Scientist: A phenylalanine, the only aromatic residue at the site, sits among the strands of our target, a bacterial polymer-forming cytoskeletal protein.

The target sequence is: MRTVLLLGSIAWMALPLPAQVLTNNGAMLFLNTGATMVVNGDVQQQASGTLQLQPSTTLQVSGNVTITSGQLQLNGDAFMQVTGNMTVGPTATVDRAANGTLEVHGTFNNQGTVTNHGTVEVGPP

The starting minibinder is: MKEIRIKRLRIDGGIVELYVEDLETGRRYYYRGRLNDDEPAEFEKYGDEDDLPDFDISAFIQIKKA

In silico complex, binder last:
């Protein structure tokens, strides 16, 4: 029995703080058609930056998405999933094309403008 | 299938830092670029492993000055 080294290393590494993995400070960020992007952490967009998901893209975010200002745009049939919470600031916008999908598994806190193109279905899942 | 994991993407002060993992191979690529007025940012690969294959990050991401 000679595998006792594991205890010391695990104890202090077990609870890392969430970190901003993707930070957009004022640029136009495009996910190109056909790309799948996984962000294991938080997304922060500020200073009137934009994030555009082109058609046939997938963005998966395991943390929180905060759009302090600027725009999130889902083009075509773009798919975006947020495991954490999503916050849309008072001057920020989210623009979803008719076939685009934005799933927020946590809380969606919209203080800004959400624009949906096309028909909105209302009803039970 | 074009799949990447963003380990870090920071856009600040006209500089882009991008650290990605190619999910098909597990290889990691570090890029740095500068925002341009009329063109998408051009990425230069830095500080990577010795024999990394070429990886076309521009197929996944385009970054422009607002």

How do they meet?

Colleague: The binder's first and fourth strands pair with target strands through backbone hydrogen bonds, with the fourth running past that residue, target Phe30. All structures and binding effects here are computed, not measured. Each round alters the binder and is compared with the reference, the best design so far.

Scientist: What does Ile4Arg/Lys7Arg do? Ile4 pairs with target Thr36 and Val38 and rests on Met37; Lys7 grazes target Val21.

Colleague: It ranks far worse, with no reliable placement. A charge beside the nonpolar target Met37 is the likelier culprit.

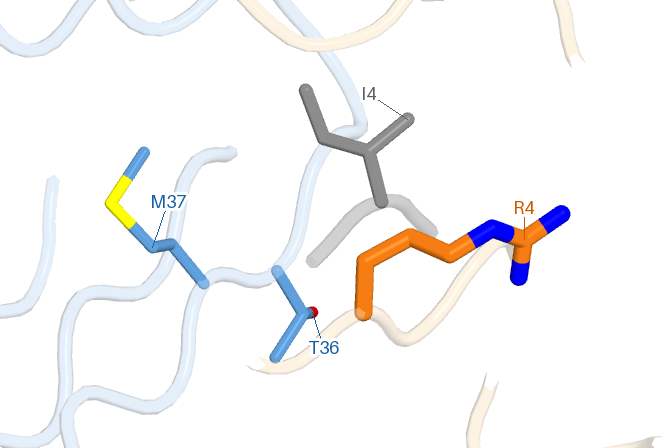
Ile4Arg near target Thr36 and Met37, with the old side chain gray, the new orange and the target blue. Throughout, dashed lines are the polar contacts of just the one model drawn; a bond that most other predictions lack is treated as absent in the text.

Scientist: And Ile4Leu/Ala66Asn? Ala66, in the tail, only brushes target Gly26, Ala27 and Met28.

Colleague: The ranking hardly moves. Leu4 keeps isoleucine's contacts, while Asn66 lies against target Ala27 and Met28 and hydrogen-bonds to the Ser48 backbone. Losses elsewhere may offset that.

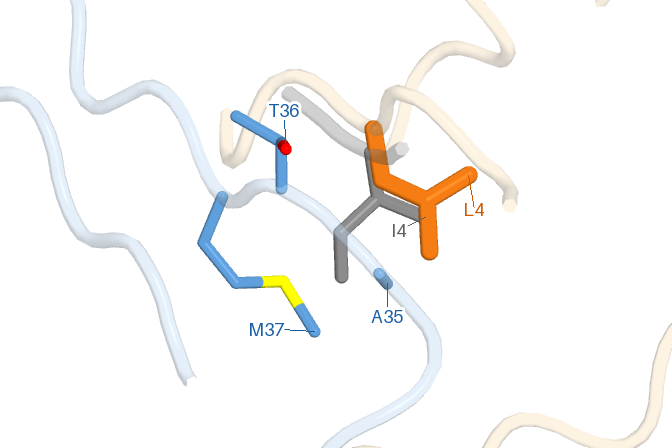
Ile4Leu near target Ala35, Thr36 and Met37.

Scientist: What about Ile4Thr/Phe60Tyr? Loop residue Phe60 makes a backbone bond with target Asn32 and touches Ala35.

Colleague: That ranks worse, although both positions keep their contacts. Each gains a hydroxyl, which may be costly against a nonpolar surface.

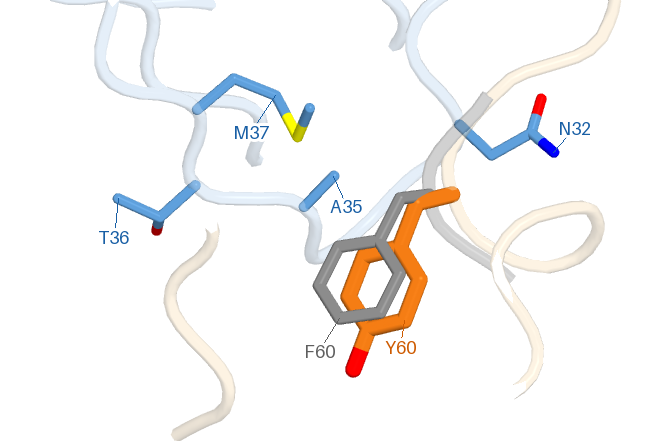
Phe60Tyr near target Asn32, Ala35, Thr36 and Met37.

Scientist: Take Leu9Phe/Ser58Thr. Leu9 pairs with target Val21 and Thr23 and nestles against Leu22 and Leu29; Ser58's backbone bonds to target Asn32.

Colleague: Predicted binding diminishes sharply, and the pose becomes uncertain. A rigid ring may fit poorly between those leucines, though Thr58 could contribute.

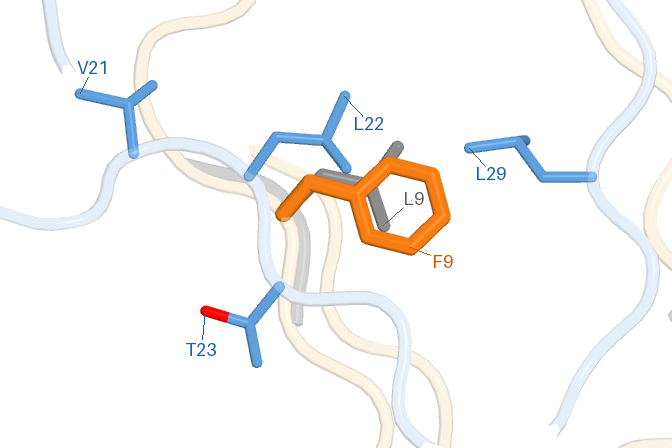
Leu9Phe, overlaid on the reference pose, near target Val21, Leu22, Thr23 and Leu29.

Scientist: How does Arg8Phe/Ile63Met fare? Arg8 skims target Gln20 and Val21; Ile63, in the fourth strand, leans on target Leu29.

Colleague: It ranks far worse, without a dependable pose. Methionine gives up the beta branching that favors strands, but either change could be responsible.

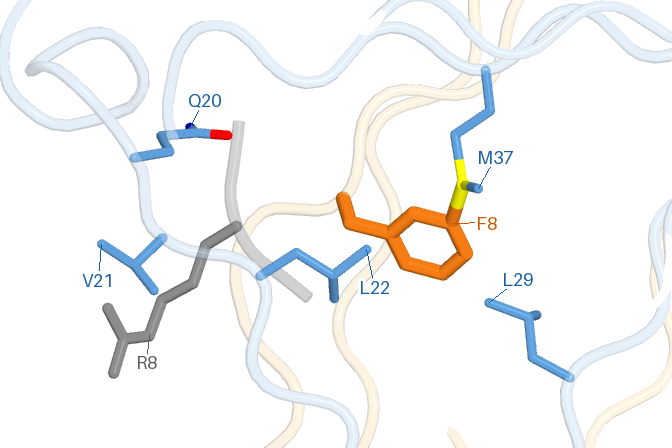
Arg8Phe near target Gln20, Val21, Leu22, Leu29 and Met37.

Scientist: And Lys2Asn/Lys65Phe? Lys2 pairs with target Thr36, and Lys65 just reaches target Met28.

Colleague: This is predicted to diminish binding, and the docking is unsure. Asparagine is a poor strand former, which might loosen the pairing.

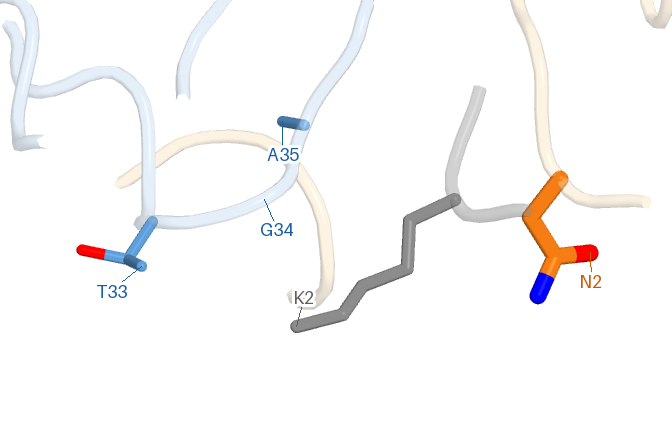
Lys2Asn near target Thr33, Gly34 and Ala35.

Scientist: What of Lys64Phe/Ala66Gln? Lys64 pairs with target Met28 and lies across Met28 and Phe30; Ala66 has only its glancing contacts.

Colleague: The pair is predicted to boost binding and becomes the reference. Phe64 keeps the backbone bond and sits against target Phe30. Gln66 contacts target Ala27 and Met28 and hydrogen-bonds to the Ser48 backbone and to Thr50, which the shorter asparagine missed. Binder Gln62 also gains a bond to target Asn32. Aromatic contact and longer polar reach could both help.

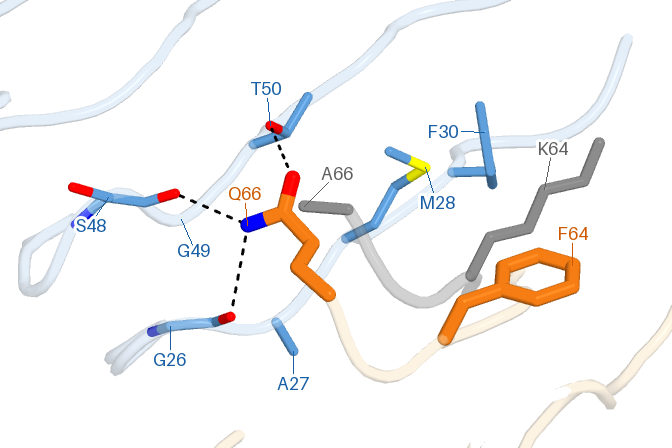
Lys64Phe/Ala66Gln near target Gly26, Ala27, Met28, Phe30, Ser48, Gly49 and Thr50.

Scientist: From there, what about Glu44Asp/Phe60Tyr? Glu44 has no lasting target contact, and Phe60 still meets target Asn32 and Ala35.

Colleague: It ranks worse. Tyr60 holds those contacts, but Gln62 loses its new bond. Tyrosine has now appeared in both setbacks involving this position, suggesting its hydroxyl is unwelcome.

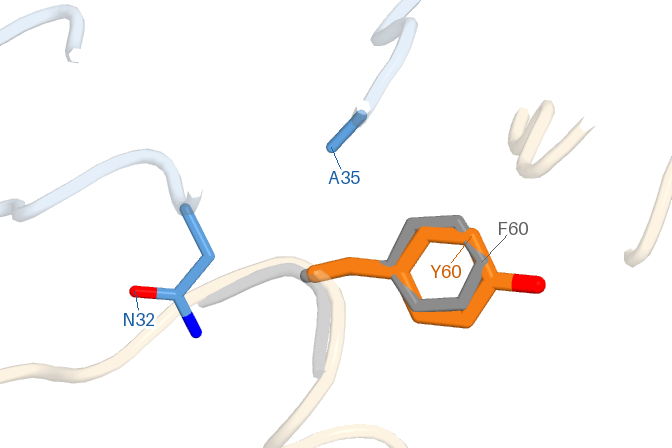
Phe60Tyr near target Asn32 and Ala35.

Scientist: And Ile4Thr/Tyr46Asp? Ile4 rests on target Met37, while Tyr46 makes no steady contact.

Colleague: Predicted binding diminishes. Thr4 retains its contacts, but binder Ile61 slips from target Met37 toward Leu31. Threonine may be too polar here, or Asp46 may unsettle the binder's fold.

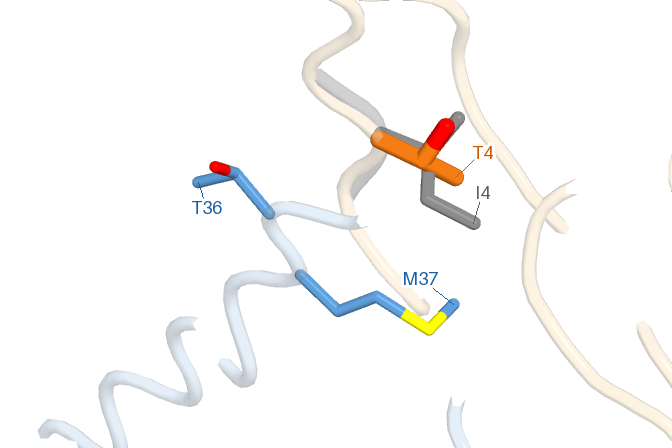
Ile4Thr near target Thr36 and Met37.

Scientist: Consider Arg8Lys/Leu9Arg. Arg8 grazes target Val21, and Leu9 sits against target Leu22 and Leu29.

Colleague: That ranks far worse, with no trustworthy pose. Burying a charge among leucines is the probable cost.

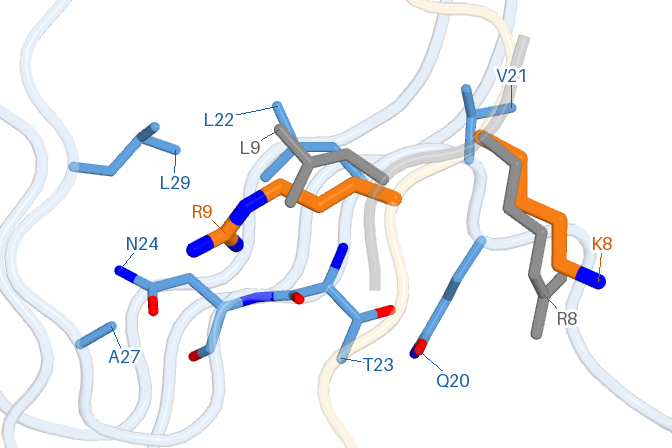
Arg8Lys/Leu9Arg, overlaid on the reference pose, near target Val21, Leu22, Thr23 and Leu29.

Scientist: What does Lys2Glu/Phe64Leu do? Lys2 now only brushes target Thr36, and Phe64 covers target Phe30.

Colleague: It ranks level with the reference. Glu2 stays peripheral and Leu64 keeps phenylalanine's contacts, so a ring seems unnecessary there.

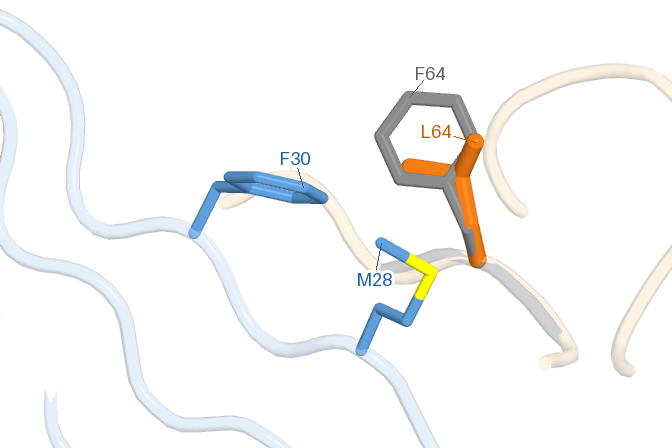
Phe64Leu near target Met28 and Phe30.

Scientist: And Lys7Met/Arg8Lys, where both old residues skim target Val21?

Colleague: Predicted binding is essentially unchanged, as are the contacts. Since Lys8 is tolerated here, Leu9Arg probably caused the earlier drop.

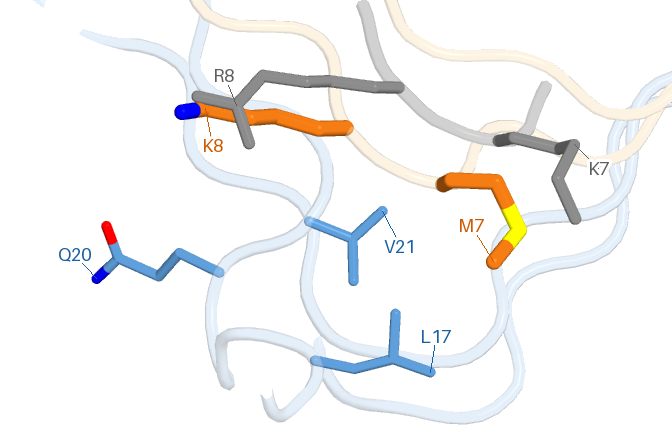
Lys7Met/Arg8Lys near target Leu17, Gln20 and Val21.

Scientist: How about Ile6Arg/Leu9Phe? Ile6 pairs with target Val38 and touches Met37 and Val39; Leu9 meets the target leucines.

Colleague: It ranks far worse, and the binder cannot be placed with confidence. Charge at one nonpolar contact and bulk at another could both hurt.

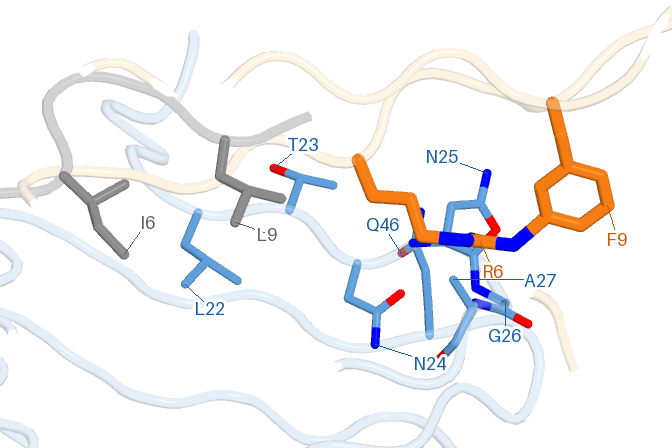
Ile6Arg/Leu9Phe, overlaid on the reference pose, with target Leu22 through Ala27 and Gln46.

Scientist: What happens with Leu35Lys/Ile63Trp? Leu35 reaches from a loop to target Ala27, and Ile63 contacts target Leu29.

Colleague: A large fall in binding is predicted, with the pose in doubt. Tryptophan may crowd the strand pairing, and lysine brings charge to a nonpolar contact.

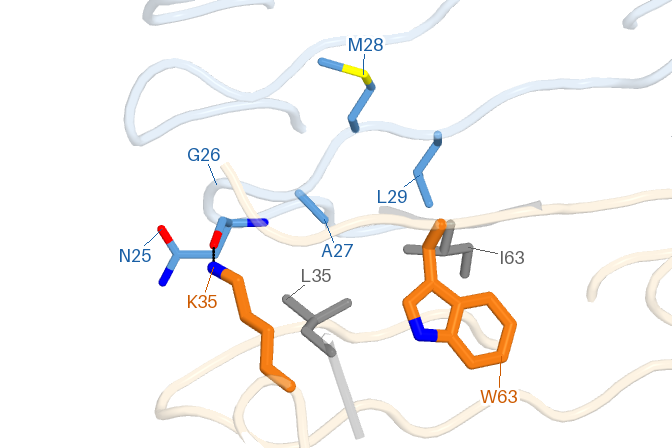
Leu35Lys/Ile63Trp near target Asn25, Gly26, Ala27, Met28 and Leu29.

Scientist: And Leu35Ile/Phe64Leu, at the contacts with target Ala27 and Phe30?

Colleague: The ranking stays about the same. Ile35 only grazes target Ala27, while Leu64 again covers Phe30. Gln62 loses its bond to target Asn32, so that bond looks dispensable.

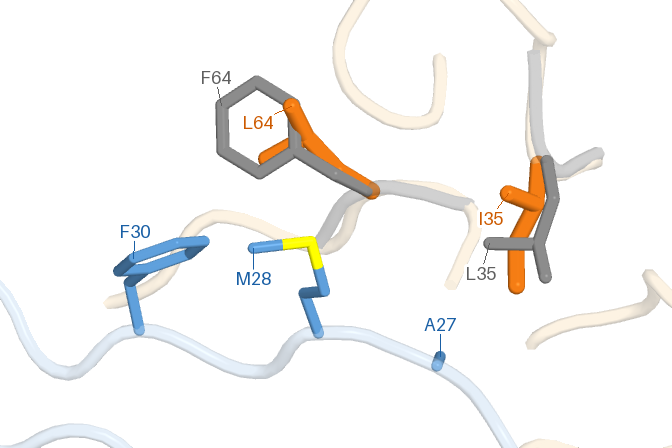
Leu35Ile/Phe64Leu near target Ala27, Met28 and Phe30.

Scientist: What about Glu44Trp/Phe60Trp? Glu44 lacks a steady partner, and Phe60 lies on target Ala35.

Colleague: This ranks far worse and yields no reliable complex. Position 60 may lack room for anything beyond phenylalanine, although position 44 also changes both times it is tested against this reference.

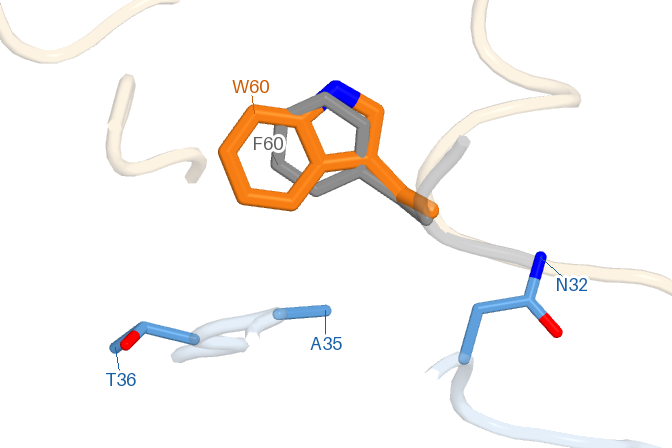
Phe60Trp near target Asn32, Ala35 and Thr36.

Scientist: Take Leu9Phe/Arg10Phe. Leu9 contacts target Leu22 and Leu29, while Arg10 brushes target Thr23.

Colleague: Predicted binding diminishes greatly. Phe9 keeps leucine's contacts and Phe10 stays marginal, so the contacts don't explain the drop. Still, every Phe9 variant fares badly, which suggests a poor fit.

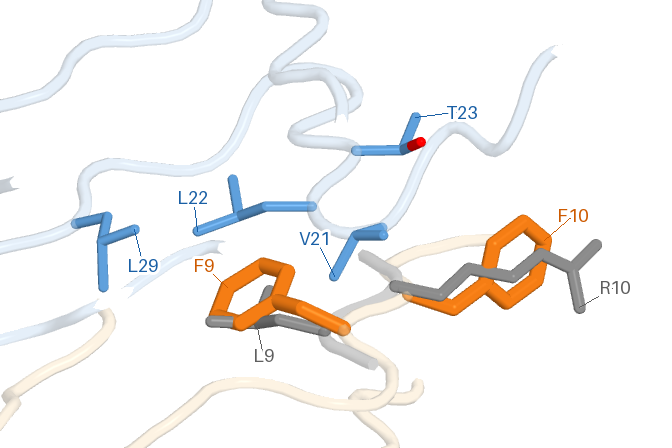
Leu9Phe/Arg10Phe near target Val21, Leu22, Thr23 and Leu29.

Scientist: And Ser58Lys/Ile63Met? Ser58's backbone bonds to target Asn32, and Ile63 leans on target Leu29.

Colleague: It ranks far worse, with uncertain placement. Met63 recurs in a large loss, hinting that a long side chain is unsuitable, though Ser58 has never been replaced harmlessly either.

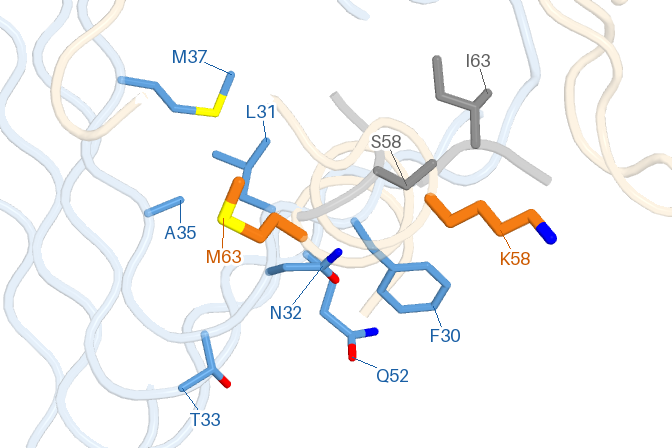
Ser58Lys/Ile63Met, overlaid on the reference pose, near target Phe30, Leu31, Asn32 and Met37.

Scientist: What does Glu3Arg/Ile63Val do? Glu3 lies against target Thr36, and Ile63 against target Leu29.

Colleague: It ranks far better and becomes the reference. Arg3 only brushes target Thr36, and Val63 lightly touches target Ala27, Met28 and Leu29. Binder Met1 settles onto target Gly34 and Ala35, and Lys2 pairs with Gly34, though those contacts also appeared with Ile4Leu/Ala66Asn without benefit. Compact, beta-branched valine may let the strands seat better, consistent with the methionine and tryptophan results, but Arg3 may share the credit.

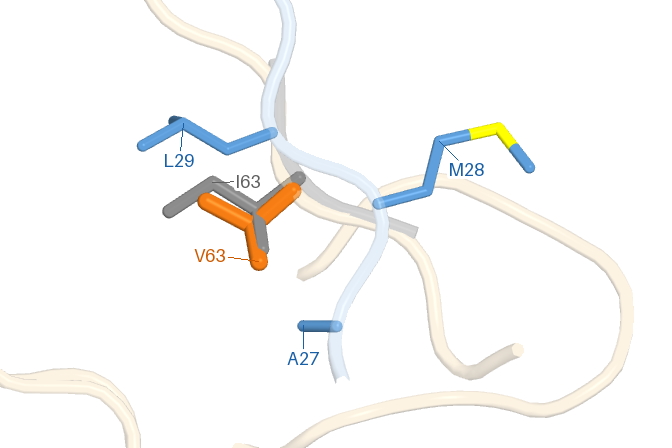
Ile63Val near target Ala27, Met28 and Leu29.

Scientist: Which design is best overall?

Colleague: That one, carrying Glu3Arg/Ile63Val/Lys64Phe/Ala66Gln. It ranks far better than the start, with a confidently predicted interface.

Its sequence is: MKRIRIKRLRIDGGIVELYVEDLETGRRYYYRGRLNDDEPAEFEKYGDEDDLPDFDISAFIQVFKQ

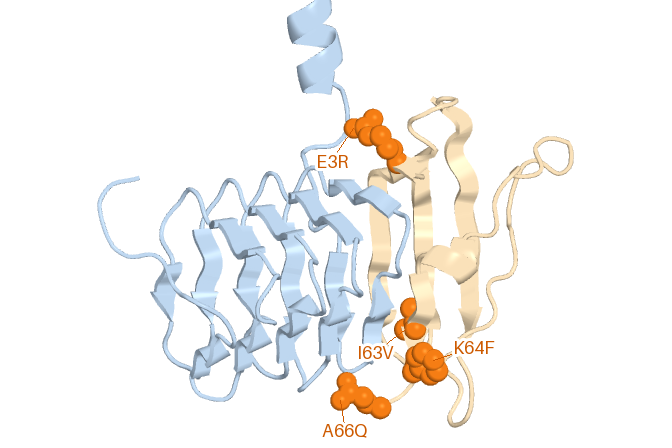
The final complex, target pale blue and binder pale orange, with side chains that differ from the start as orange spheres.

Scientist: So what does this target want?

Colleague: The predictions favor backbone pairing along both binder strands: positions 2, 4 and 6 with target Gly34, Thr36 and Val38; 9 and 11 with target Val21, Thr23 and Asn25; and 60, 62 and 64 with target Asn32, Phe30 and Met28.

Among binder side chains, they favor isoleucine or leucine at 4, isoleucine at 6, leucine at 9 and phenylalanine at 60. Position 63 appears to suit a small branched residue, 64 a phenylalanine or leucine over target Phe30, and 66 a glutamine reaching target Ser48 and Thr50. Positions 7 and 8 tolerate some change.

They disfavor charge at 4, 6, 9 and 35, hydroxyls at 4 and 60, and added bulk at 9, 60 and 63. Because substitutions came in pairs, each single-position preference remains an inference.